# Mutating an antibody against a hydrogenase maturation protease

The target is a hydrogenase maturation protease from a Chloroflexota bacterium.

Target sequence: MTDRVLVVGVGNDLLGDDGFGIVALRRLAARGVPAGVELLETGIAGVALAQELVAGYDAVIVLDAADSGSPPGTLKLLTVDVPDPARLGADERRALMSDMHRAVPSLALVLARALNALPPRVFILGCQPGSTDLGMGLSQPVALAVEAAVERVLEMIHVQGRAEAHPRALVETRA

Starting antibody Fv: VH: QVQLTESGPGLVAPSQSLSITCTVSGFSLRSSVVHWVRQPPGKGLEWLVVIYFQGGADYNSALKSRLSISKDNSKSQVFLKMNSLQTDDTAMYYCARFGYDDYWGQGTTLTVSS VL: DIELTQSPATLSVTPGDSVSLSCRASQSISKVLHWYQQKSHESPRLLIKYASILDSGIPSRFSGSGSGTDFTLSINSVETEDFGMYFCQQRYDEHLTFGGGTKLEIK

Computed backbone of the complex, before any changes:
Amino acid sequence: MTDRVLVVGVGNDLLGDDGFGIVALRRLAARGVPAGVELLETGIAGVALAQELVAGYDAVIVLDAADSGSPPGTLKLLTVDVPDPARLGADERRALMSDMHRAVPSLALVLARALNALPPRVFILGCQPGSTDLGMGLSQPVALAVEAAVERVLEMIHVQGRAEAHPRALVETRA
Amino acid sequence: QVQLTESGPGLVAPSQSLSITCTVSGFSLRSSVVHWVRQPPGKGLEWLVVIYFQGGADYNSALKSRLSISKDNSKSQVFLKMNSLQTDDTAMYYCARFGYDDYWGQGTTLTVSS
Amino acid sequence: DIELTQSPATLSVTPGDSVSLSCRASQSISKVLHWYQQKSHESPRLLIKYASILDSGIPSRFSGSGSGTDFTLSINSVETEDFGMYFCQQRYDEHLTFGGGTKLEIK
């Protein structure tokens, strides 16, 4: 059985480096992806991601600008353990319910789990933004990181026909 | 099965506008991109434009002042418009999905003639 | 935009000959170079993707090589059905471009 992989570009290309995921996804689309890989551009609407996951995927790779305290343009690959919504505390459930209109990858993934649509493998490839002020275009460090991000995604997709974290990546697991 | 089909006016006078439609099936415009490529008679292939998932686009730099593209994801249709037509815009116009596998339409001929 | 320069413009050969067609990019495009065949009055047909991978259903007499700026399409023992136009295409950046083409014709 060939894996079905979703690659999602998240962000807002009108807010500087918050466009990282959008630009990276468009660059990946230009390169072309193998059969079994679907691409989704979703701005800030986390519901769109959760709705697409209902179609059934073996893995999802999310491309997003993420503040990790690193220098701008730093890429980090995270494997994510998405919490069961039934085990969230009252404050966490309240945050999920009040923030469903925001483009927050974690909350969209929790919603997907609540819908029994979460793939067994969830990755976030995050790029440290330099500026997210209003404006089009990526800062130079983030623009350079787009090429590295596309190469990383292609490596993940092509390894043994599965999306896997590569040993060279910094892999962090969220609790 | 993935299919793309172009439809357009065939013959248009100079200085008028081209409007052609690509109708797709077998895939979602929400999750795929569509390109337009043209080929003048006896000449090479010229990429024109790509429309992305949410309607953003990148245009051939030489033609961008005359091109616009839009789509309707729910109708599976992509719309190409070119203004200020000249006789050298006479060509076969293709829509295509470029990926690991290629899917091309059969093309539609535009003739720009007085 | 990334320019692709194909050479020669025309290649006249006898069936059975082996030939090579060149495509040169104005900057490095890694291996993100595709080759197409086009016969008269037909849509282009993808032959080679990513410089060297044969598309499904393409005969093994076709092969591709190269990386960076210099790429080659080779046809081992040309058959009569191979005559036509050959184009290279880069997909390295968002502004896709094609080479000007090489015409393969019977001598």

The site centres on the target's helical stretch from V23 to R31, the loop from G32 to P34 and the strand from E38 to T42. It also takes in target E52, E147, L154 and the loop from V159 to E164. Positions are numbered sequentially along each chain, without an antibody numbering scheme. All structures and binding effects here come from computation rather than experiment.

## Round 1: heavy-chain Q54G

What does Q to G at heavy-chain position 54, in CDR-H2, do to the starting design?

Prediction: Affinity is much lower. Q54 rests against target E41 and hydrogen-bonds to its backbone. Glycine has no side chain to do this, and the mutant cannot be placed reliably on the target. The starting design remains the current lead.

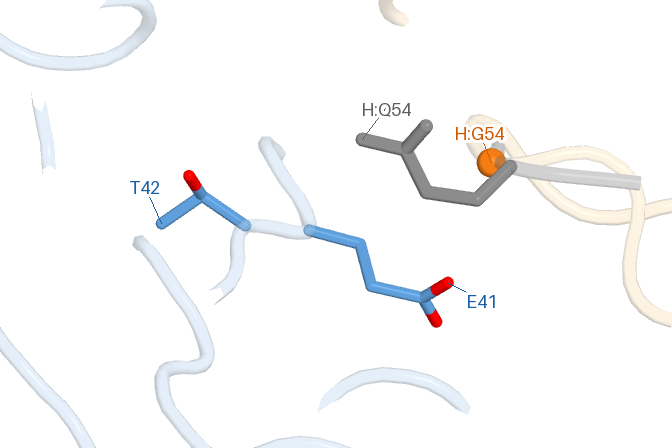
Heavy-chain Q54G near target E41 and T42, with the old side chain gray, the new one orange and target residues blue. Here and below, any dashes link polar atoms that lie close in one sampled model; the discussion ignores those that don't recur across predictions.

## Round 2: heavy-chain Y100G

How does Y to G at heavy-chain position 100, in CDR-H3, affect the complex?

Prediction: It is strongly destabilized, and the mutation is dropped. Y100 lies against target V33 and P34, and its backbone hydrogen-bonds to that of V33. Glycine yields no dependable binding model, probably because it removes the ring and loosens the loop.

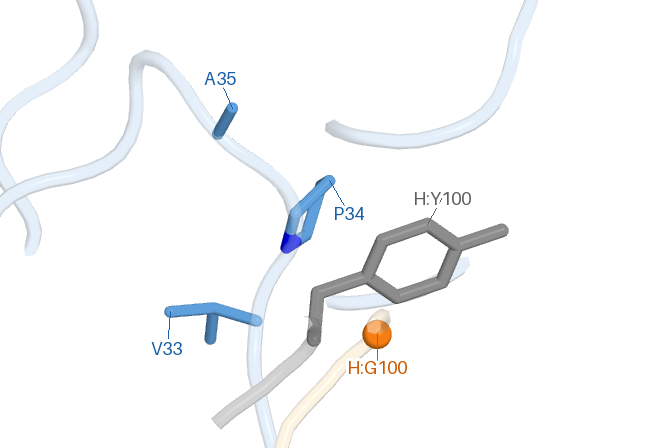
Heavy-chain Y100G beside target V33, P34 and A35.

## Round 3: light-chain D93E

What follows from D to E at light-chain position 93, in CDR-L3?

Prediction: Affinity is higher, and this becomes the current lead. Both acids only graze target R27 and A30. Elsewhere, heavy-chain Y100 gains contact with target V159, and the light-chain R91 backbone hydrogen-bonds to target R31, so the benefit may be indirect.

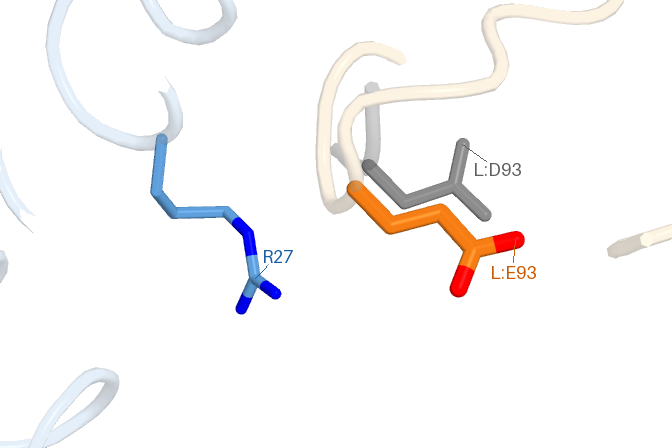
Light-chain D93E near target R27.

## Round 4: heavy-chain F53L

What happens with F to L at heavy-chain position 53, in CDR-H2?

Prediction: Affinity falls far below that of the current lead, so F53 stays. Its ring sits against target L25, L39 and E41, whereas leucine gives no trustworthy binding arrangement. Though also hydrophobic, this shorter, branched side chain may fit the patch poorly.

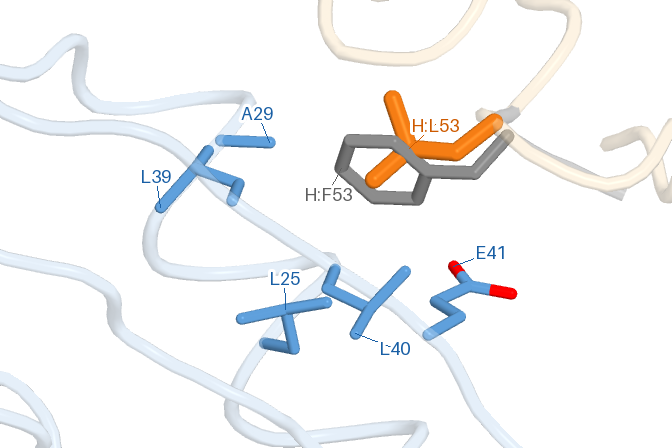
Heavy-chain F53L among target L25, A29, L39, L40 and E41.

## Round 5: light-chain E94P

How does E to P at light-chain position 94, in CDR-L3, compare with the current lead?

Prediction: It destabilizes the complex and is set aside. Proline still touches target R27 but cannot form glutamate's salt bridge with it. Backbone hydrogen bonds from heavy-chain Y100 to target V33 and from light-chain Y92 to target R31 also disappear, so the cost may go beyond charge.

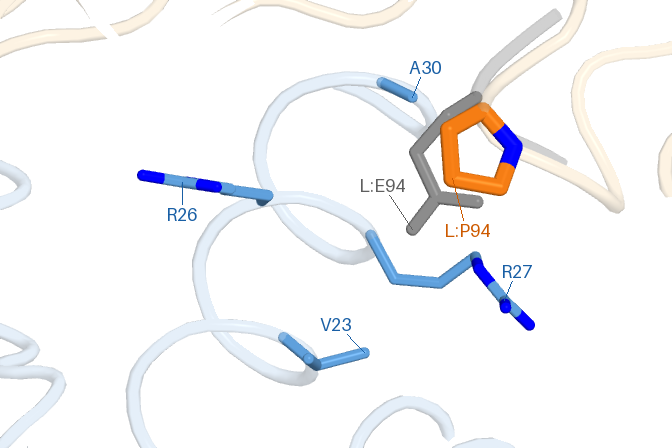
Light-chain E94P facing target V23, R26, R27 and A30.

## Round 6: heavy-chain F53M

What comes of F to M at heavy-chain position 53?

Prediction: Affinity is much higher, making this the current lead. Methionine meets target L25, L39 and E41, as phenylalanine does. Heavy-chain S31 gains a backbone hydrogen bond with the backbone of target L39, while light-chain R91 and E94 settle against target R31 and R26, respectively. A flexible, unbranched side chain may seat the antibody better than either the ring or leucine.

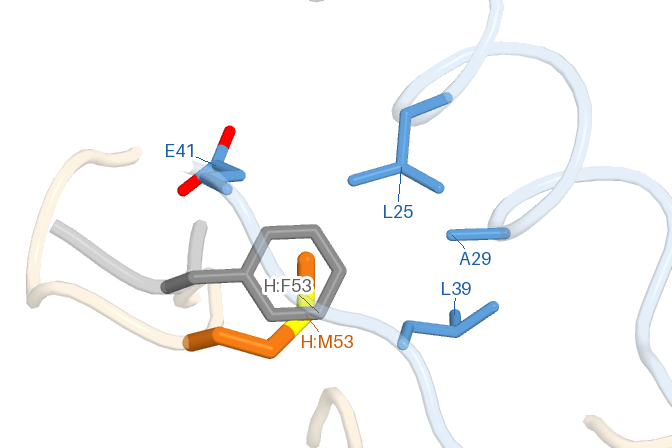
Heavy-chain F53M among target L25, A29, L39 and E41.

## Round 7: light-chain S30K

What is the effect of S to K at light-chain position 30, in CDR-L1?

Prediction: The mutant has lower affinity, and S30 is retained. Serine just brushes target A163, while lysine forms a salt bridge with target E147. These contacts do not explain the decline, but they show that a new charge pair need not help.

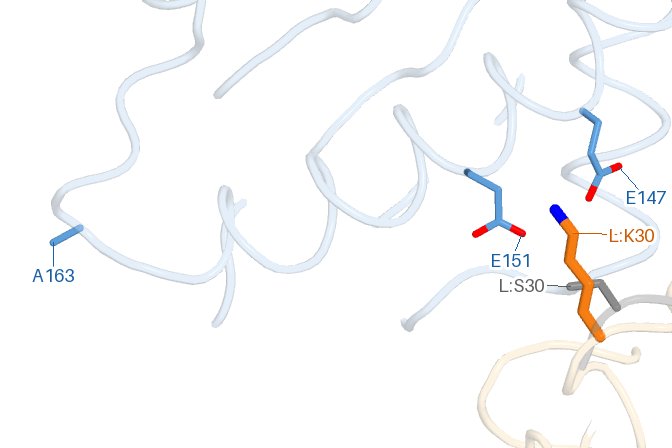
Light-chain S30K near target E147, E151 and A163.

## Round 8: heavy-chain Y52L

Where does Y to L at heavy-chain position 52, in CDR-H2, leave the complex?

Prediction: It is far less stable, so Y52 stays. Tyrosine lies against target R26, and with leucine the binding mode becomes uncertain. An aromatic face can pair favorably with arginine, which may be what leucine lacks.

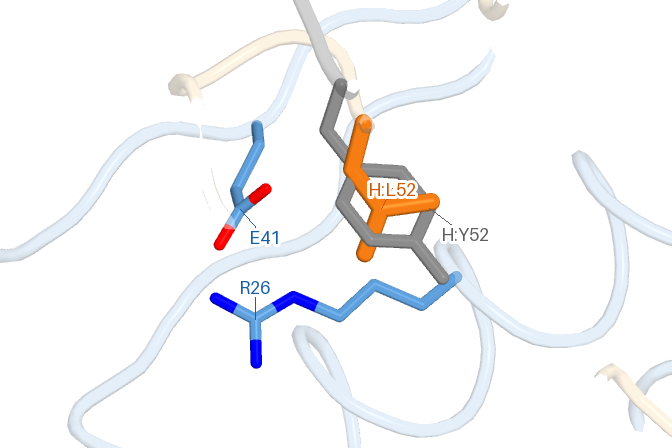
Heavy-chain Y52L beside target R26 and E41.

## Round 9: light-chain L96F

What does L to F at light-chain position 96, in CDR-L3, bring?

Prediction: Affinity is about the same, and the current lead stands. The larger ring makes fuller contact with target A30 than leucine does, but light-chain R91 loses its packing against target A30 and R31. Gain and loss may cancel.

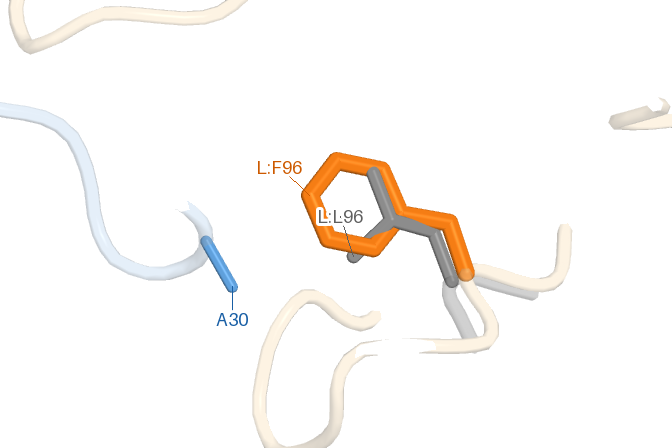
Light-chain L96F next to target A30.

## Round 10: heavy-chain S31M

How does the antibody fare with S to M at heavy-chain position 31, in CDR-H1?

Prediction: Affinity is much lower, and the mutation is discarded. Methionine touches target E38 and E52 but loses serine's hydrogen bonds to target E38 and the L39 backbone. Light-chain R91 also loses packing against target R31. A new salt bridge from heavy-chain R30 to target E52 apparently cannot compensate.

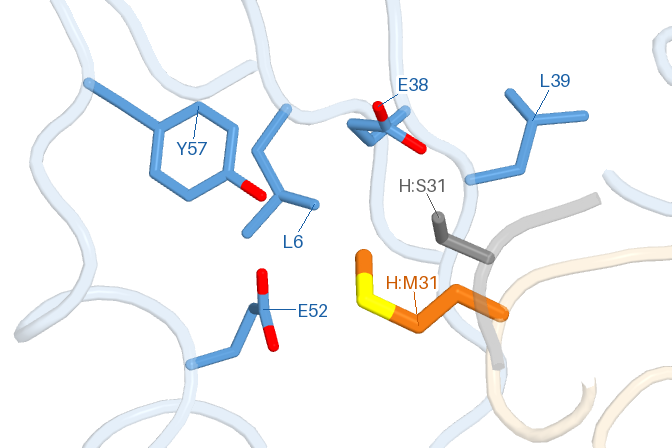
Heavy-chain S31M near target E38, L39 and E52.

## Round 11: heavy-chain S31T

What about S to T at heavy-chain position 31?

Prediction: This stabilizes the complex and becomes the current lead. Threonine preserves the hydrogen bonds to target E38 and the L39 backbone, and adds contact with target E52. Its extra methyl group seems to supply packing without sacrificing the hydroxyl's role.

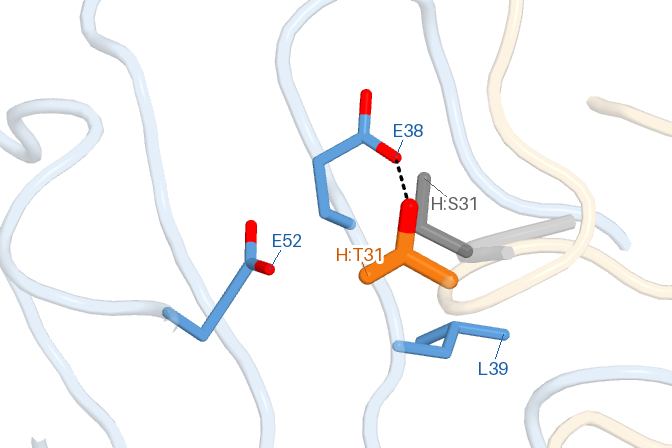
Heavy-chain S31T beside target E38, L39 and E52.

## Round 12: heavy-chain T31R

What results from T to R at heavy-chain position 31?

Prediction: The complex is greatly destabilized, so T31 stays. Arginine might seem suited to target E38 and E52, yet no convincing bound structure emerges. Like methionine, it may be too long to preserve threonine's close hydrogen bonds with the target strand.

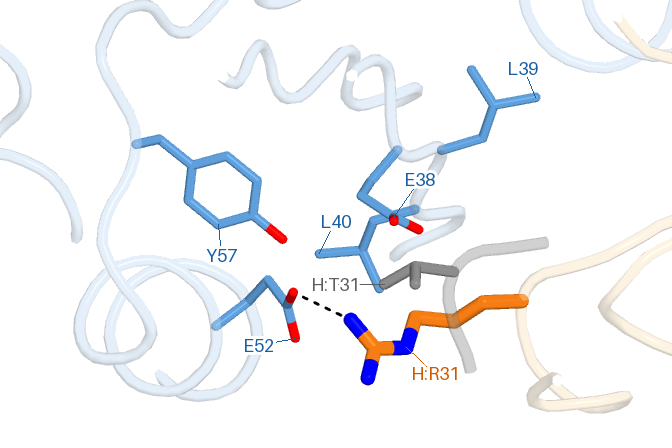
Heavy-chain T31R among target E38, L39, L40 and E52.

## Round 13: light-chain H34R

How does H to R at light-chain position 34, in CDR-L1, affect binding?

Prediction: Affinity is essentially unchanged, and H34 is kept. Either residue only skims target R31. Heavy-chain Y100 and light-chain Y50 lose contact with target V159, and Y50 loses its hydrogen bond to the target R31 backbone, without an evident penalty.

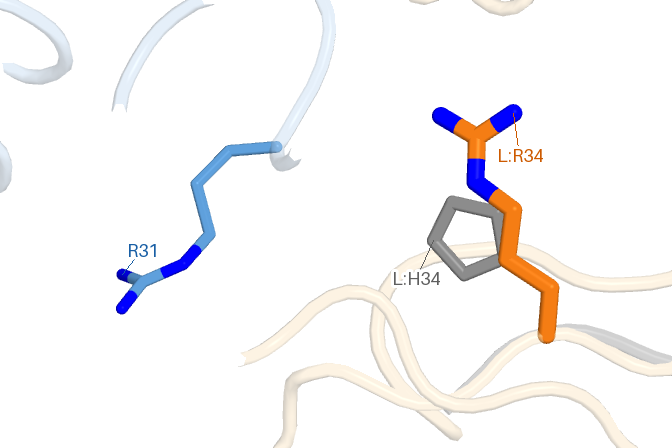
Light-chain H34R near target R31.

## Round 14: light-chain V32Q

What changes with V to Q at light-chain position 32, in CDR-L1?

Prediction: Stability is comparable, so the current lead holds. Glutamine keeps valine's contact with target R31 but not with A163. Light-chain Y92 gains packing against target R31, perhaps offsetting the contacts that light-chain Y50 and I53 lose along target V159 to G161.

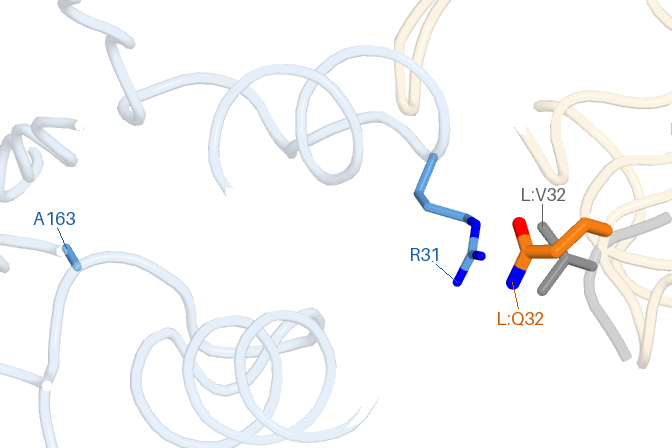
Light-chain V32Q beside target R31 and A163.

## The final design

The best design carries light-chain D93E with heavy-chain F53M and S31T. Its predicted affinity is much higher than at the start, and its interface is modelled with confidence.

Final sequence: VH: QVQLTESGPGLVAPSQSLSITCTVSGFSLRTSVVHWVRQPPGKGLEWLVVIYMQGGADYNSALKSRLSISKDNSKSQVFLKMNSLQTDDTAMYYCARFGYDDYWGQGTTLTVSS VL: DIELTQSPATLSVTPGDSVSLSCRASQSISKVLHWYQQKSHESPRLLIKYASILDSGIPSRFSGSGSGTDFTLSINSVETEDFGMYFCQQRYEEHLTFGGGTKLEIK

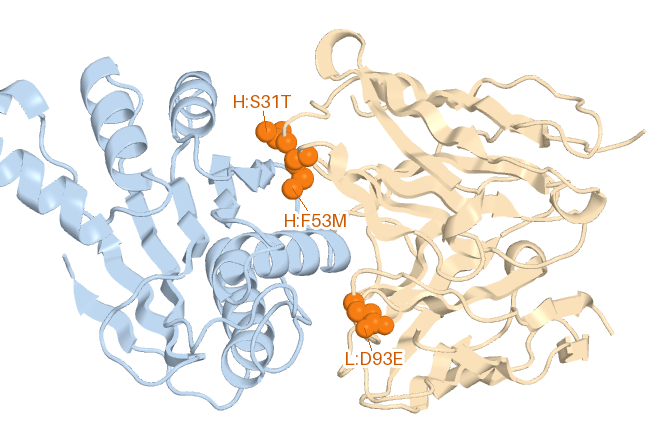
The whole final complex, with the target pale blue, the antibody pale orange and the mutated side chains as orange spheres.

## What does this target want from a binder?

Along the target strand, the predictions favor a small hydroxyl residue at heavy-chain 31, preferably threonine, to hydrogen-bond with target E38 and L39. They favor methionine at heavy-chain 53 against target L25, L39 and E41, and glutamine at heavy-chain 54 for the target E41 backbone.

On the helix and adjoining loop, they favor tyrosines at heavy-chain 52 and 100, against target R26 and P34, respectively. Glutamate is preferred at light-chain 94, where it pairs with target R27, and at light-chain 93, where it appears to act indirectly.

The predictions argue against long side chains at heavy-chain 31, leucine at 52 or 53, and glycine at 54 or 100, as well as lysine at light-chain 30 and proline at light-chain 94. Light-chain 32, 34 and 96 each tolerate the one substitution tried, without a predicted gain.